Recognition of a carboxymuconolactone decarboxylase-like protein by a helical minibinder

The surface covered by the binder centred on a helix near the target's N-terminus, where alanine, valine and serine offered a face of small side chains. Neighbouring loops and helix ends added prolines and accessible backbone groups. The target was a carboxymuconolactone decarboxylase-like domain-containing protein from Fundidesulfovibrio, and the binder was a 75-residue minibinder. All structures and binding effects described here were computed, and none should be taken as an experimental result.

Target sequence: MAEDRIEAGRAVLASLDPGNEAMLRQAFDQTAPGMTEMILGFFGDVYARPGLPLRERMLVTLAALAALGHAQPQIAAHVKNALNVGLTREEIAEVFMQVSGYAGFPAALNALATARAVFEQDS

Starting binder sequence: SVNFLRLFRENKDNPEFQEAFHRLSQGFRKGEDEAEKEEFKAVLRELGLSDEEAEEVVRQAFDFFDRIVYNRPRQ

This is the structural model for those sequences.
């Protein structure tokens, strides 16, 4: 059922961090009604699929965001989510180092700087 | 019968539910989840679920973690 995709996405976001949905709702519910539900649906449609475990999905997400070069808020949120599901700081850094070869050093360095800021808050 | 996913819709504005579920997911990942299971069941009972219903929701949550989120062997 269509409602099940949204609820599955809600469960994925809650397993990553208990505040994820509330942050989206605070940011977007007034300005862009329905945007939070679109994002929940995406997580239900993709992240809840059994073909890749959540850990591997987080690696893909971090690499894709880093390659954009301009997604620092989303990188920061997903670095926190990655730490919560058991990725290490070293593993996260390795993702962004690898991105340099495909998207260039500026994108990789921006992502590493963003991750460093999250790591400093986490400690 | 109780449905794990529908509970999320009903509790989208319930931070105690969200936080207990998150801690349950972390306990499952670490393989040390007895305290987190009991905490989550207590939250479910406060929401009106019977002991039997709470046990079923925990089974559904662990199925979700095992098959979709972590894909890890149990200890």
């Amino acid at each position: 059922m269509a409602e099940d995709r949204i609820e599955a996405g809600r469960a994925v976001l809650a397993s990553l961090d208990p505040g994820n949905e509330a942050m989206l709702r605070q940011a977007f519910d007034q300005t862009a009604p329905g945007m939070t539900e679109m994002i929940l649906g995406f997580f239900g449609d993709v992240y809840a699929r059994p073909g890749l475990p959540l850990r591997e999905r987080m690696l893909v997400t971090l690499a894709a965001l880093a390659a954009l070069g301009h997604a620092q808020p989303q990188i920061a949120a997903h670095v926190k989510n990655a730490l919560n599901v058991g990725l290490t700081r070293e593993e996260i850094a390795e993702v962004f180092m690898q991105v340099s070869g495909y998207a260039g050093f500026p994108a990789a360095l921006n992502a590493l700087a963003t991750a460093r800021a999250v790591f400093e808050q986490d400690s | 019968s109780v449905n794990f996913l529908r509970l999320f819709r009903e509790n989208k504005d319930n931070p105690e539910f969200q936080e207990a579920f998150h801690r349950l997911s972390q306990g499952f990942r670490k393989g040390e989840d007895e305290a987190e299971k009991e905490e989550f069941k207590a939250v479910l009972r406060e929401l009106g679920l019977s002991d039997e219903e709470a046990e079923e929701v925990v089974r559904q949550a662990f199925d979700f973690f095992d098959r979709i989120v972590y894909n890890r062997p149990r200890q």

Target residues are identified as such throughout, and all others belong to the binder. At the start, L5 and F8 in helix 1, F21 in helix 2 and F64 in helix 4 lay against the target helix between E7 and S15. Helix 2 also hydrogen-bonded to target backbone through H22, S25 and Q26, while the end of helix 4 met target A48 and L54. Each new design was made from, and compared with, the best so far, called the working design.

1. The F8M/H22Y design was predicted to bind far better than the starting binder. In helix 2, H22 had hydrogen-bonded to the backbone of target A14 and S15. Tyrosine gave up those bonds but lay along target S15, L16, D17 and P18 while still reaching target N84. In helix 1, M8 kept the phenylalanine's contacts with target R10 and A11. Broader coverage by the larger ring was a plausible source of the gain, although the mutations were not separated. This became the working design.

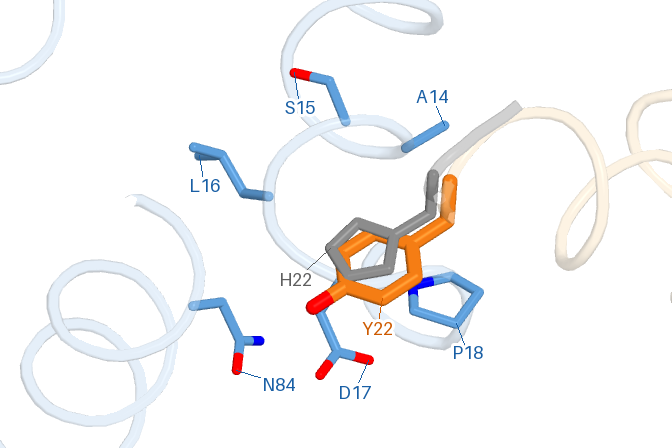
H22Y is shown with the old side chain in gray, the new one in orange, and target A14, S15, L16, D17, P18 and N84 in blue. Here and below, any dashes link polar atoms that lie close in one sampled model; the text counts only contacts that most of the models share.

2. With R29N/R67E, predicted affinity was lower, and neither mutation was kept. R29 in helix 2 had rested on target V85 and bonded to the backbone of target N84, whereas the shorter asparagine made only a bond to the backbone of target V85. In helix 4, E67 lost the arginine's light contact with target A48 and P50. Q26 and I68 also lost bonds to target backbone, suggesting a disturbance beyond the mutated sites.

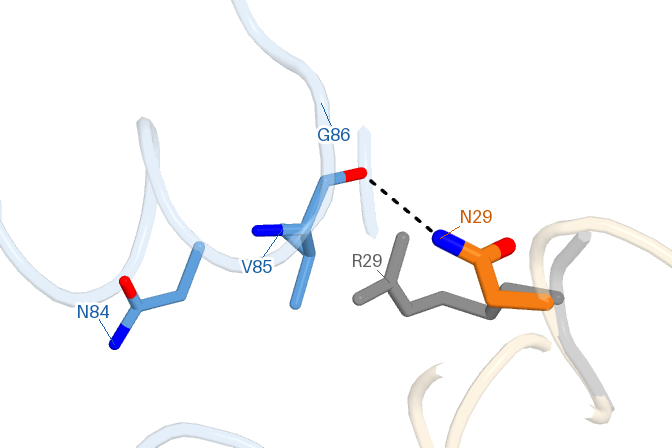
R29N is shown beside target N84, V85 and G86.

3. R9I/Y22N/N71T/R72L was expected to reduce affinity sharply and was discarded. No reliable binding arrangement emerged, so only the former contacts offered clues. R9 had engaged target E7, Y22 had covered target S15 through P18, and loop residue N71 had bonded to the backbone of target P50 and G51. R72 had no lasting partner. Removing the tyrosine ring may have been costly, but several parts of the interface changed at once.

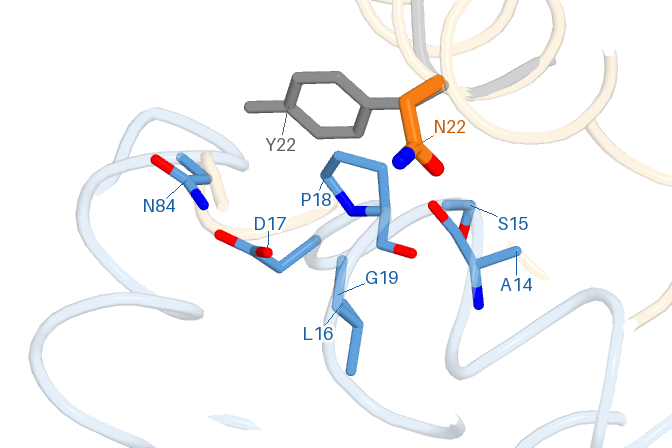
Y22N is overlaid on the earlier design's pose, near target A14 through G19 and N84.

4. The F21Y/N71G design was predicted to bind worse and was set aside. In helix 2, Y21 preserved the packing against target A11, A14 and S15 and added hydrogen bonds to target S15 and the backbone of target A11. Glycine, however, lost the asparagine's hold on target P50 through P53, and both S25 and I68 lost bonds to target backbone. The new hydrogen bonds apparently did not make up for these losses.

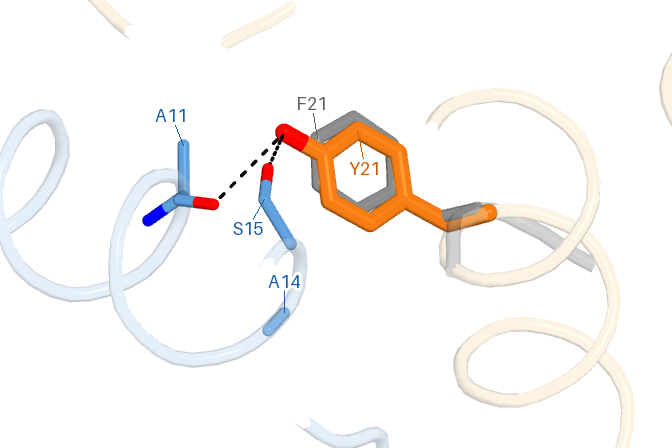
F21Y is shown against target A11, A14 and S15.

5. Predicted affinity was much lower for S25Q/R29Y, which was dropped. Both mutations lay in helix 2, where S25 had bonded to the backbone of target S15 and R29 to that of target N84. The new complex could not be modelled with confidence. Glutamine may have been too long for the serine's close approach, and tyrosine a poor substitute for a flexible hydrogen-bond donor.

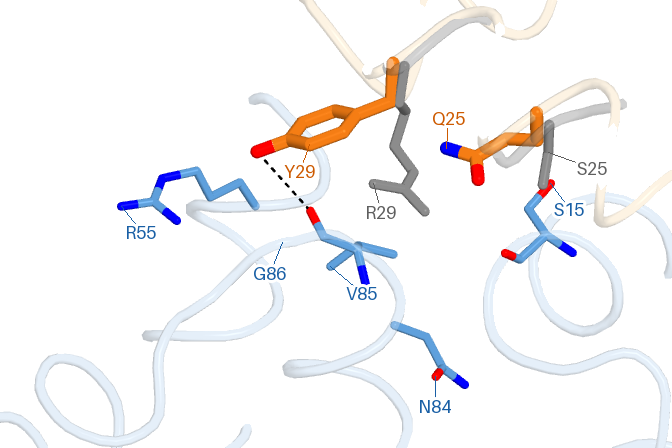
S25Q and R29Y are shown with target S15, R55, N84, V85 and G86.

6. M8L/R67S was expected to reduce affinity, and the working design stood. Leucine kept the contacts with target R10 and A11 and added target A14, while serine lost the arginine's glancing contact with target A48 and P50. R9 also came close to target R10, so repulsion between positive charges may have contributed.

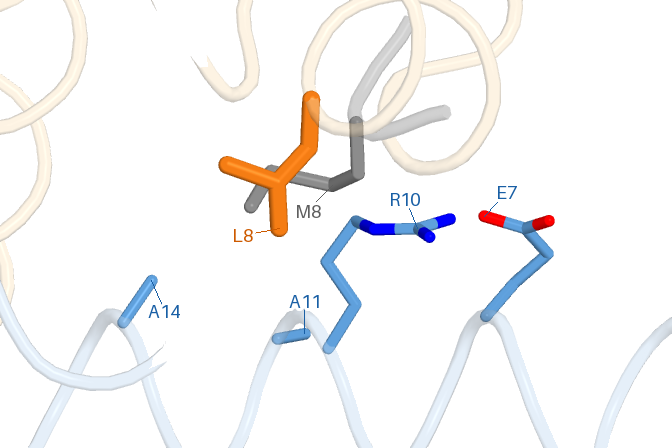
M8L is shown among target E7, R10, A11 and A14.

7. E34G left predicted affinity essentially unchanged and was not retained. Neither glutamate nor glycine at this helix 3 position made persistent contact with the target, consistent with the neutral result.

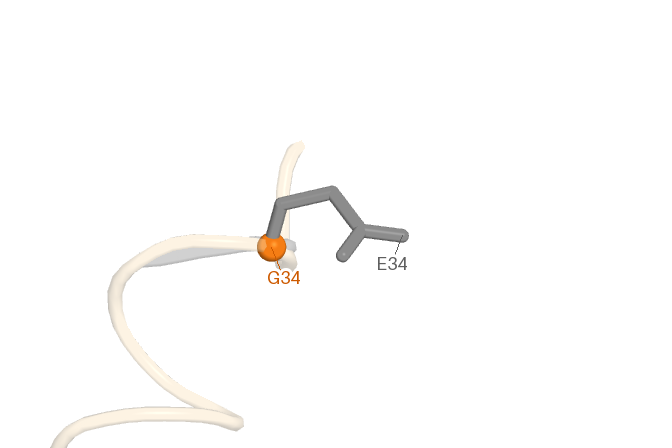
E34G is shown with no target residue near enough to be drawn.

8. The single mutation V69I was expected to enhance affinity, and it entered the working design. At the end of helix 4, both valine and isoleucine only grazed target P53 and L54, and F21 and N71 each lost some contact. An extra carbon was chemically reasonable beside nonpolar neighbours, but the contacts did not explain the gain.

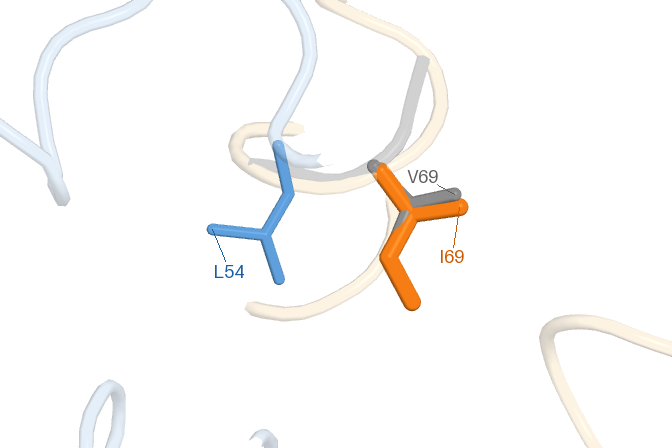
V69I is shown next to target L54.

9. The Y70N/N71G design was predicted to bind better and became the working design. Y70 had lacked a stable partner, whereas N70 brushed target P53. G71 gave up the asparagine's packing but formed a backbone-to-backbone hydrogen bond with target G51. I69 gained a similar bond with target L54, and I68 reached target V12. Asparagine and glycine both suit helix ends and turns, and may have let the chain settle against the target loop. Since N71G had also appeared in design 4, any benefit from it probably depended on the surrounding sequence.

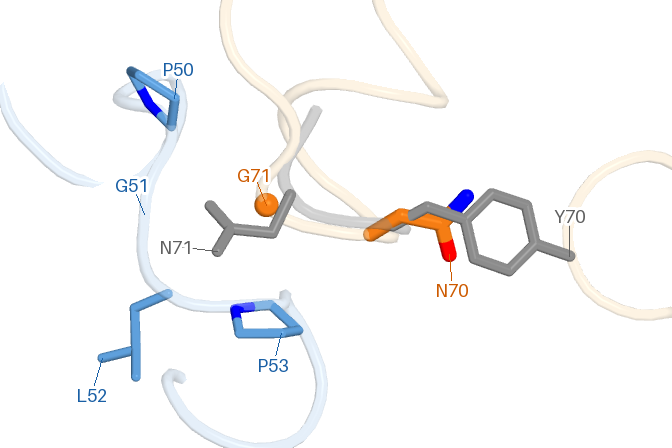
Y70N and N71G are shown along target P50, G51, L52 and P53.

10. With F65L, predicted affinity stayed about the same, and phenylalanine was kept. Either side chain at this helix 4 position merely skimmed target S15, suggesting that the ring added little to the interface.

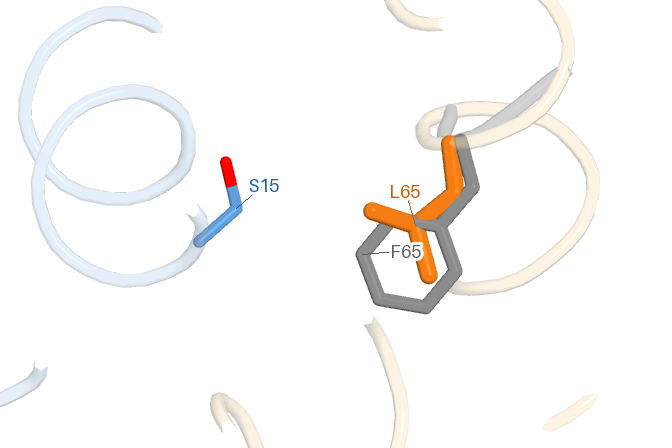
F65L is shown near target S15.

11. The K12Q/F64H/I68V/P73M design was predicted to bind far worse and was rejected. F64 had spanned target A8, A11, V12 and A48, but histidine touched only target A11. V68 preserved the isoleucine's contacts, while in the loops Q12 gained a hydrogen bond to target R10 and M73 rested on target P50. A polar ring on a nonpolar patch was the likeliest liability, although it was not tested alone and S25 also lost its bond to target S15.

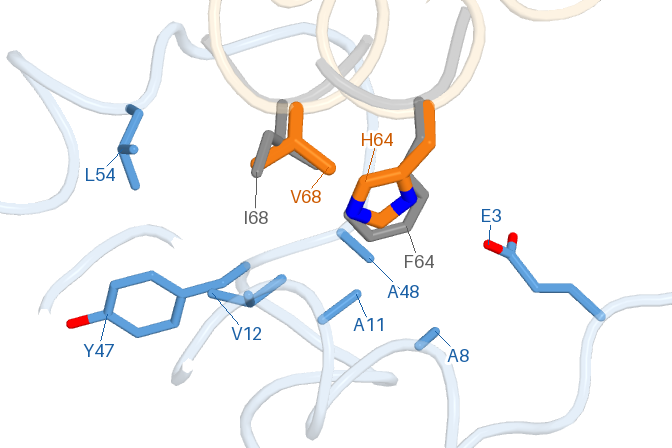
F64H and I68V are shown with target residues including A8, A11, V12, A48 and L54.

12. F4R/Q26N/I69E/R74E was expected to reduce affinity greatly and was not carried forward. In helix 1, R4 scarcely reached target A11, against which F4 had packed. The shorter N26 lost the bond to the backbone of target N84. E69 placed a charge against target L54 and lost the backbone bond there, and the charge reversal at loop position 74 removed a salt bridge to target E3. Any of these could have contributed.

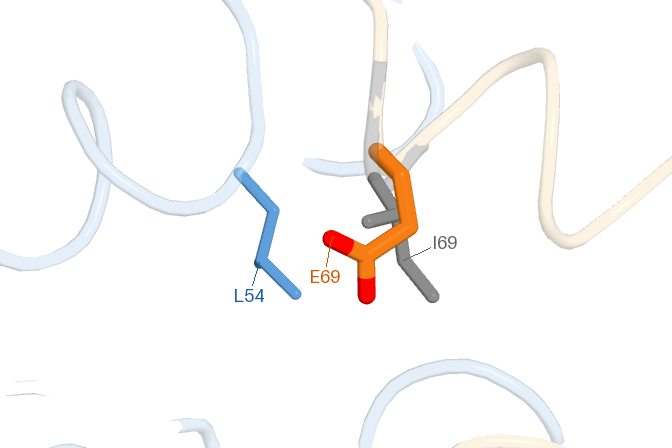
I69E is shown beside target L54.

13. The F21Y/S25A design was predicted to bind about as well as the working design and did not replace it. Tyrosine again bonded to the backbone of target A11, while alanine still touched target S15 but lacked the serine's hydrogen-bonding hydroxyl. Gains and losses may have cancelled, or small size may have mattered more than the hydroxyl at position 25.

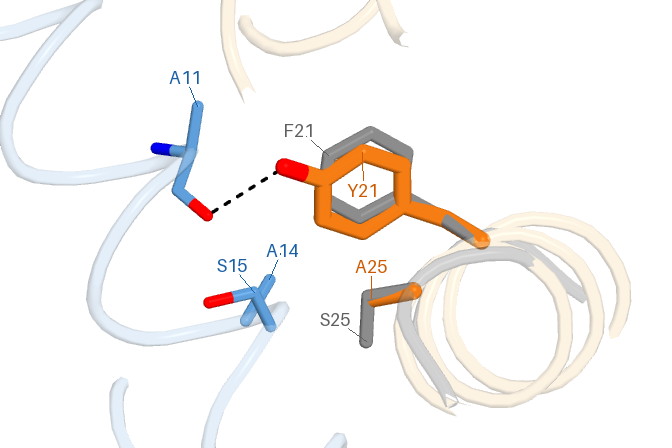
F21Y and S25A are shown against target A11, A14 and S15.

14. Predicted affinity was lower with F4L/K12T/E19I/I68L, so none of these was kept. T12 bonded to target R10 and I19 packed against target P18, but L4 lost target A11. L68 exchanged packing on target A48 for target Y47 and L54, while F64 withdrew from target A8 and A48. Poorer coverage of these alanines may have outweighed the additions.

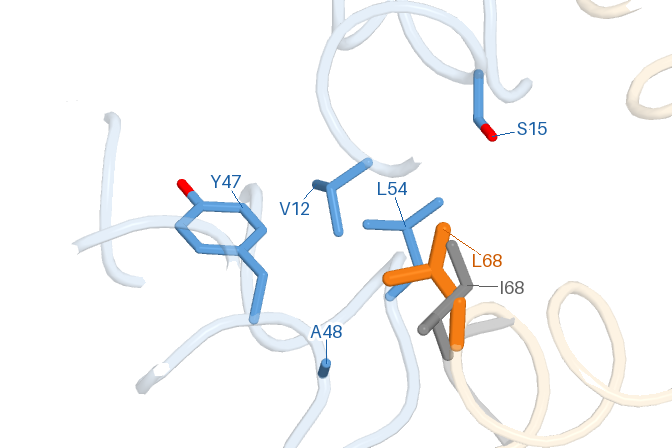
I68L is shown among target V12, S15, Y47, A48 and L54.

15. L5M/Q18A/K37R/I68V was expected to enhance affinity and gave the new working design. In helix 1, M5 lay on target E7 and A8, where leucine had met target E3 and E7. In helix 2, A18 packed against target P18, which glutamine had only grazed. V68 kept the isoleucine's contacts and added packing on target L54, and position 37 in helix 3 remained without a partner. A closer fit of small nonpolar groups was plausible, but no single mutation could be credited. The result also suggested that I68V had not been the main liability in design 11.

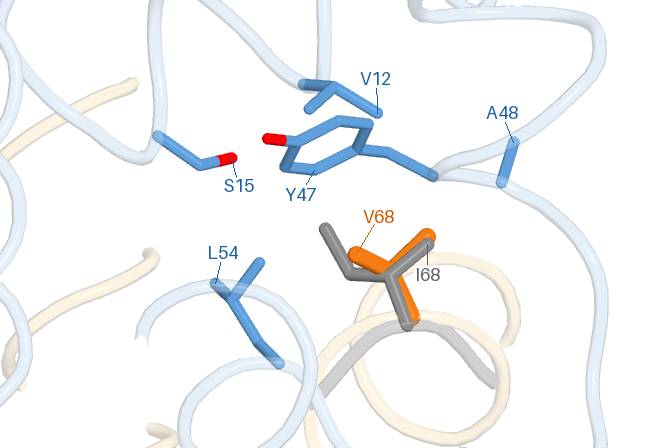
I68V is shown among target V12, S15, Y47, A48 and L54.

16. The M8L/S25M design was predicted to bind worse and was not adopted. L8 retained target R10 and A11, and M25 extended the serine's contact with target S15 to target V85. In helix 4, however, R67 lost target A48 and P50, and V68 lost target V12. Bulk at position 25 may have shifted the binder, although M8L had also accompanied the decline in design 6.

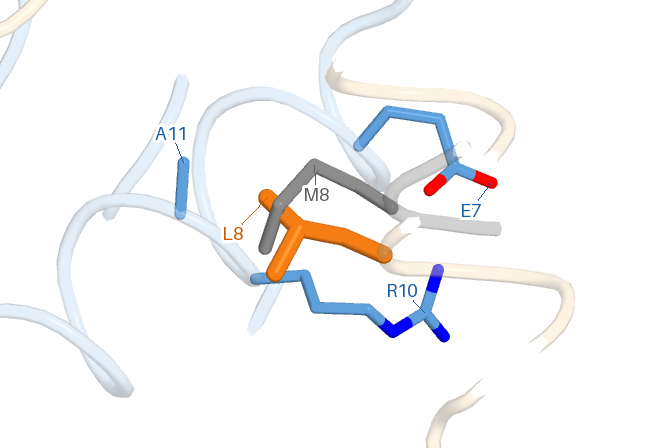
M8L is shown with target E7, R10 and A11.

The best design overall was design 15, which carried L5M/F8M/Q18A/H22Y/K37R/I68V/V69I/Y70N/N71G. It was predicted to bind far better than the starting binder, and its interface was modelled with confidence.

Final binder sequence: SVNFMRLMRENKDNPEFAEAFYRLSQGFRKGEDEAEREEFKAVLRELGLSDEEAEEVVRQAFDFFDRVINGRPRQ

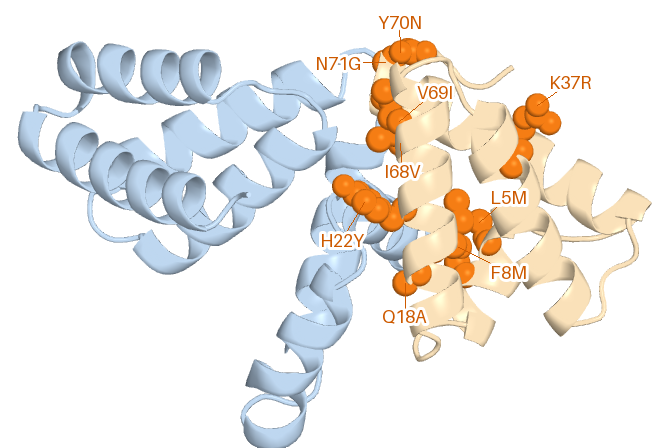
The whole final complex is shown with the target in pale blue, the binder in pale orange, and side chains that differ from the start as orange spheres.

Taken together, the predictions favored largely nonpolar coverage of the target helix from E7 to A14, supplied by M5, M8, F21 and F64, and a broad aromatic side chain at position 22 over target S15 through P18. They favored small residues at positions 18 and 25, and long hydrogen-bond donors, Q26 and R29, for the backbone of target N84 and V85. Around the end of helix 4, the preferred combination was R67 beside target A48 and P50, branched nonpolar V68 and I69 with backbone bonds to target L54, and N70 followed by G71 at target G51. The changes to avoid, all inferred from designs with several mutations, were polarity at 64, charge at 69, bulk at 25, leucine at 8 or 68, and replacement of F4, Y22, Q26, R29 or R67.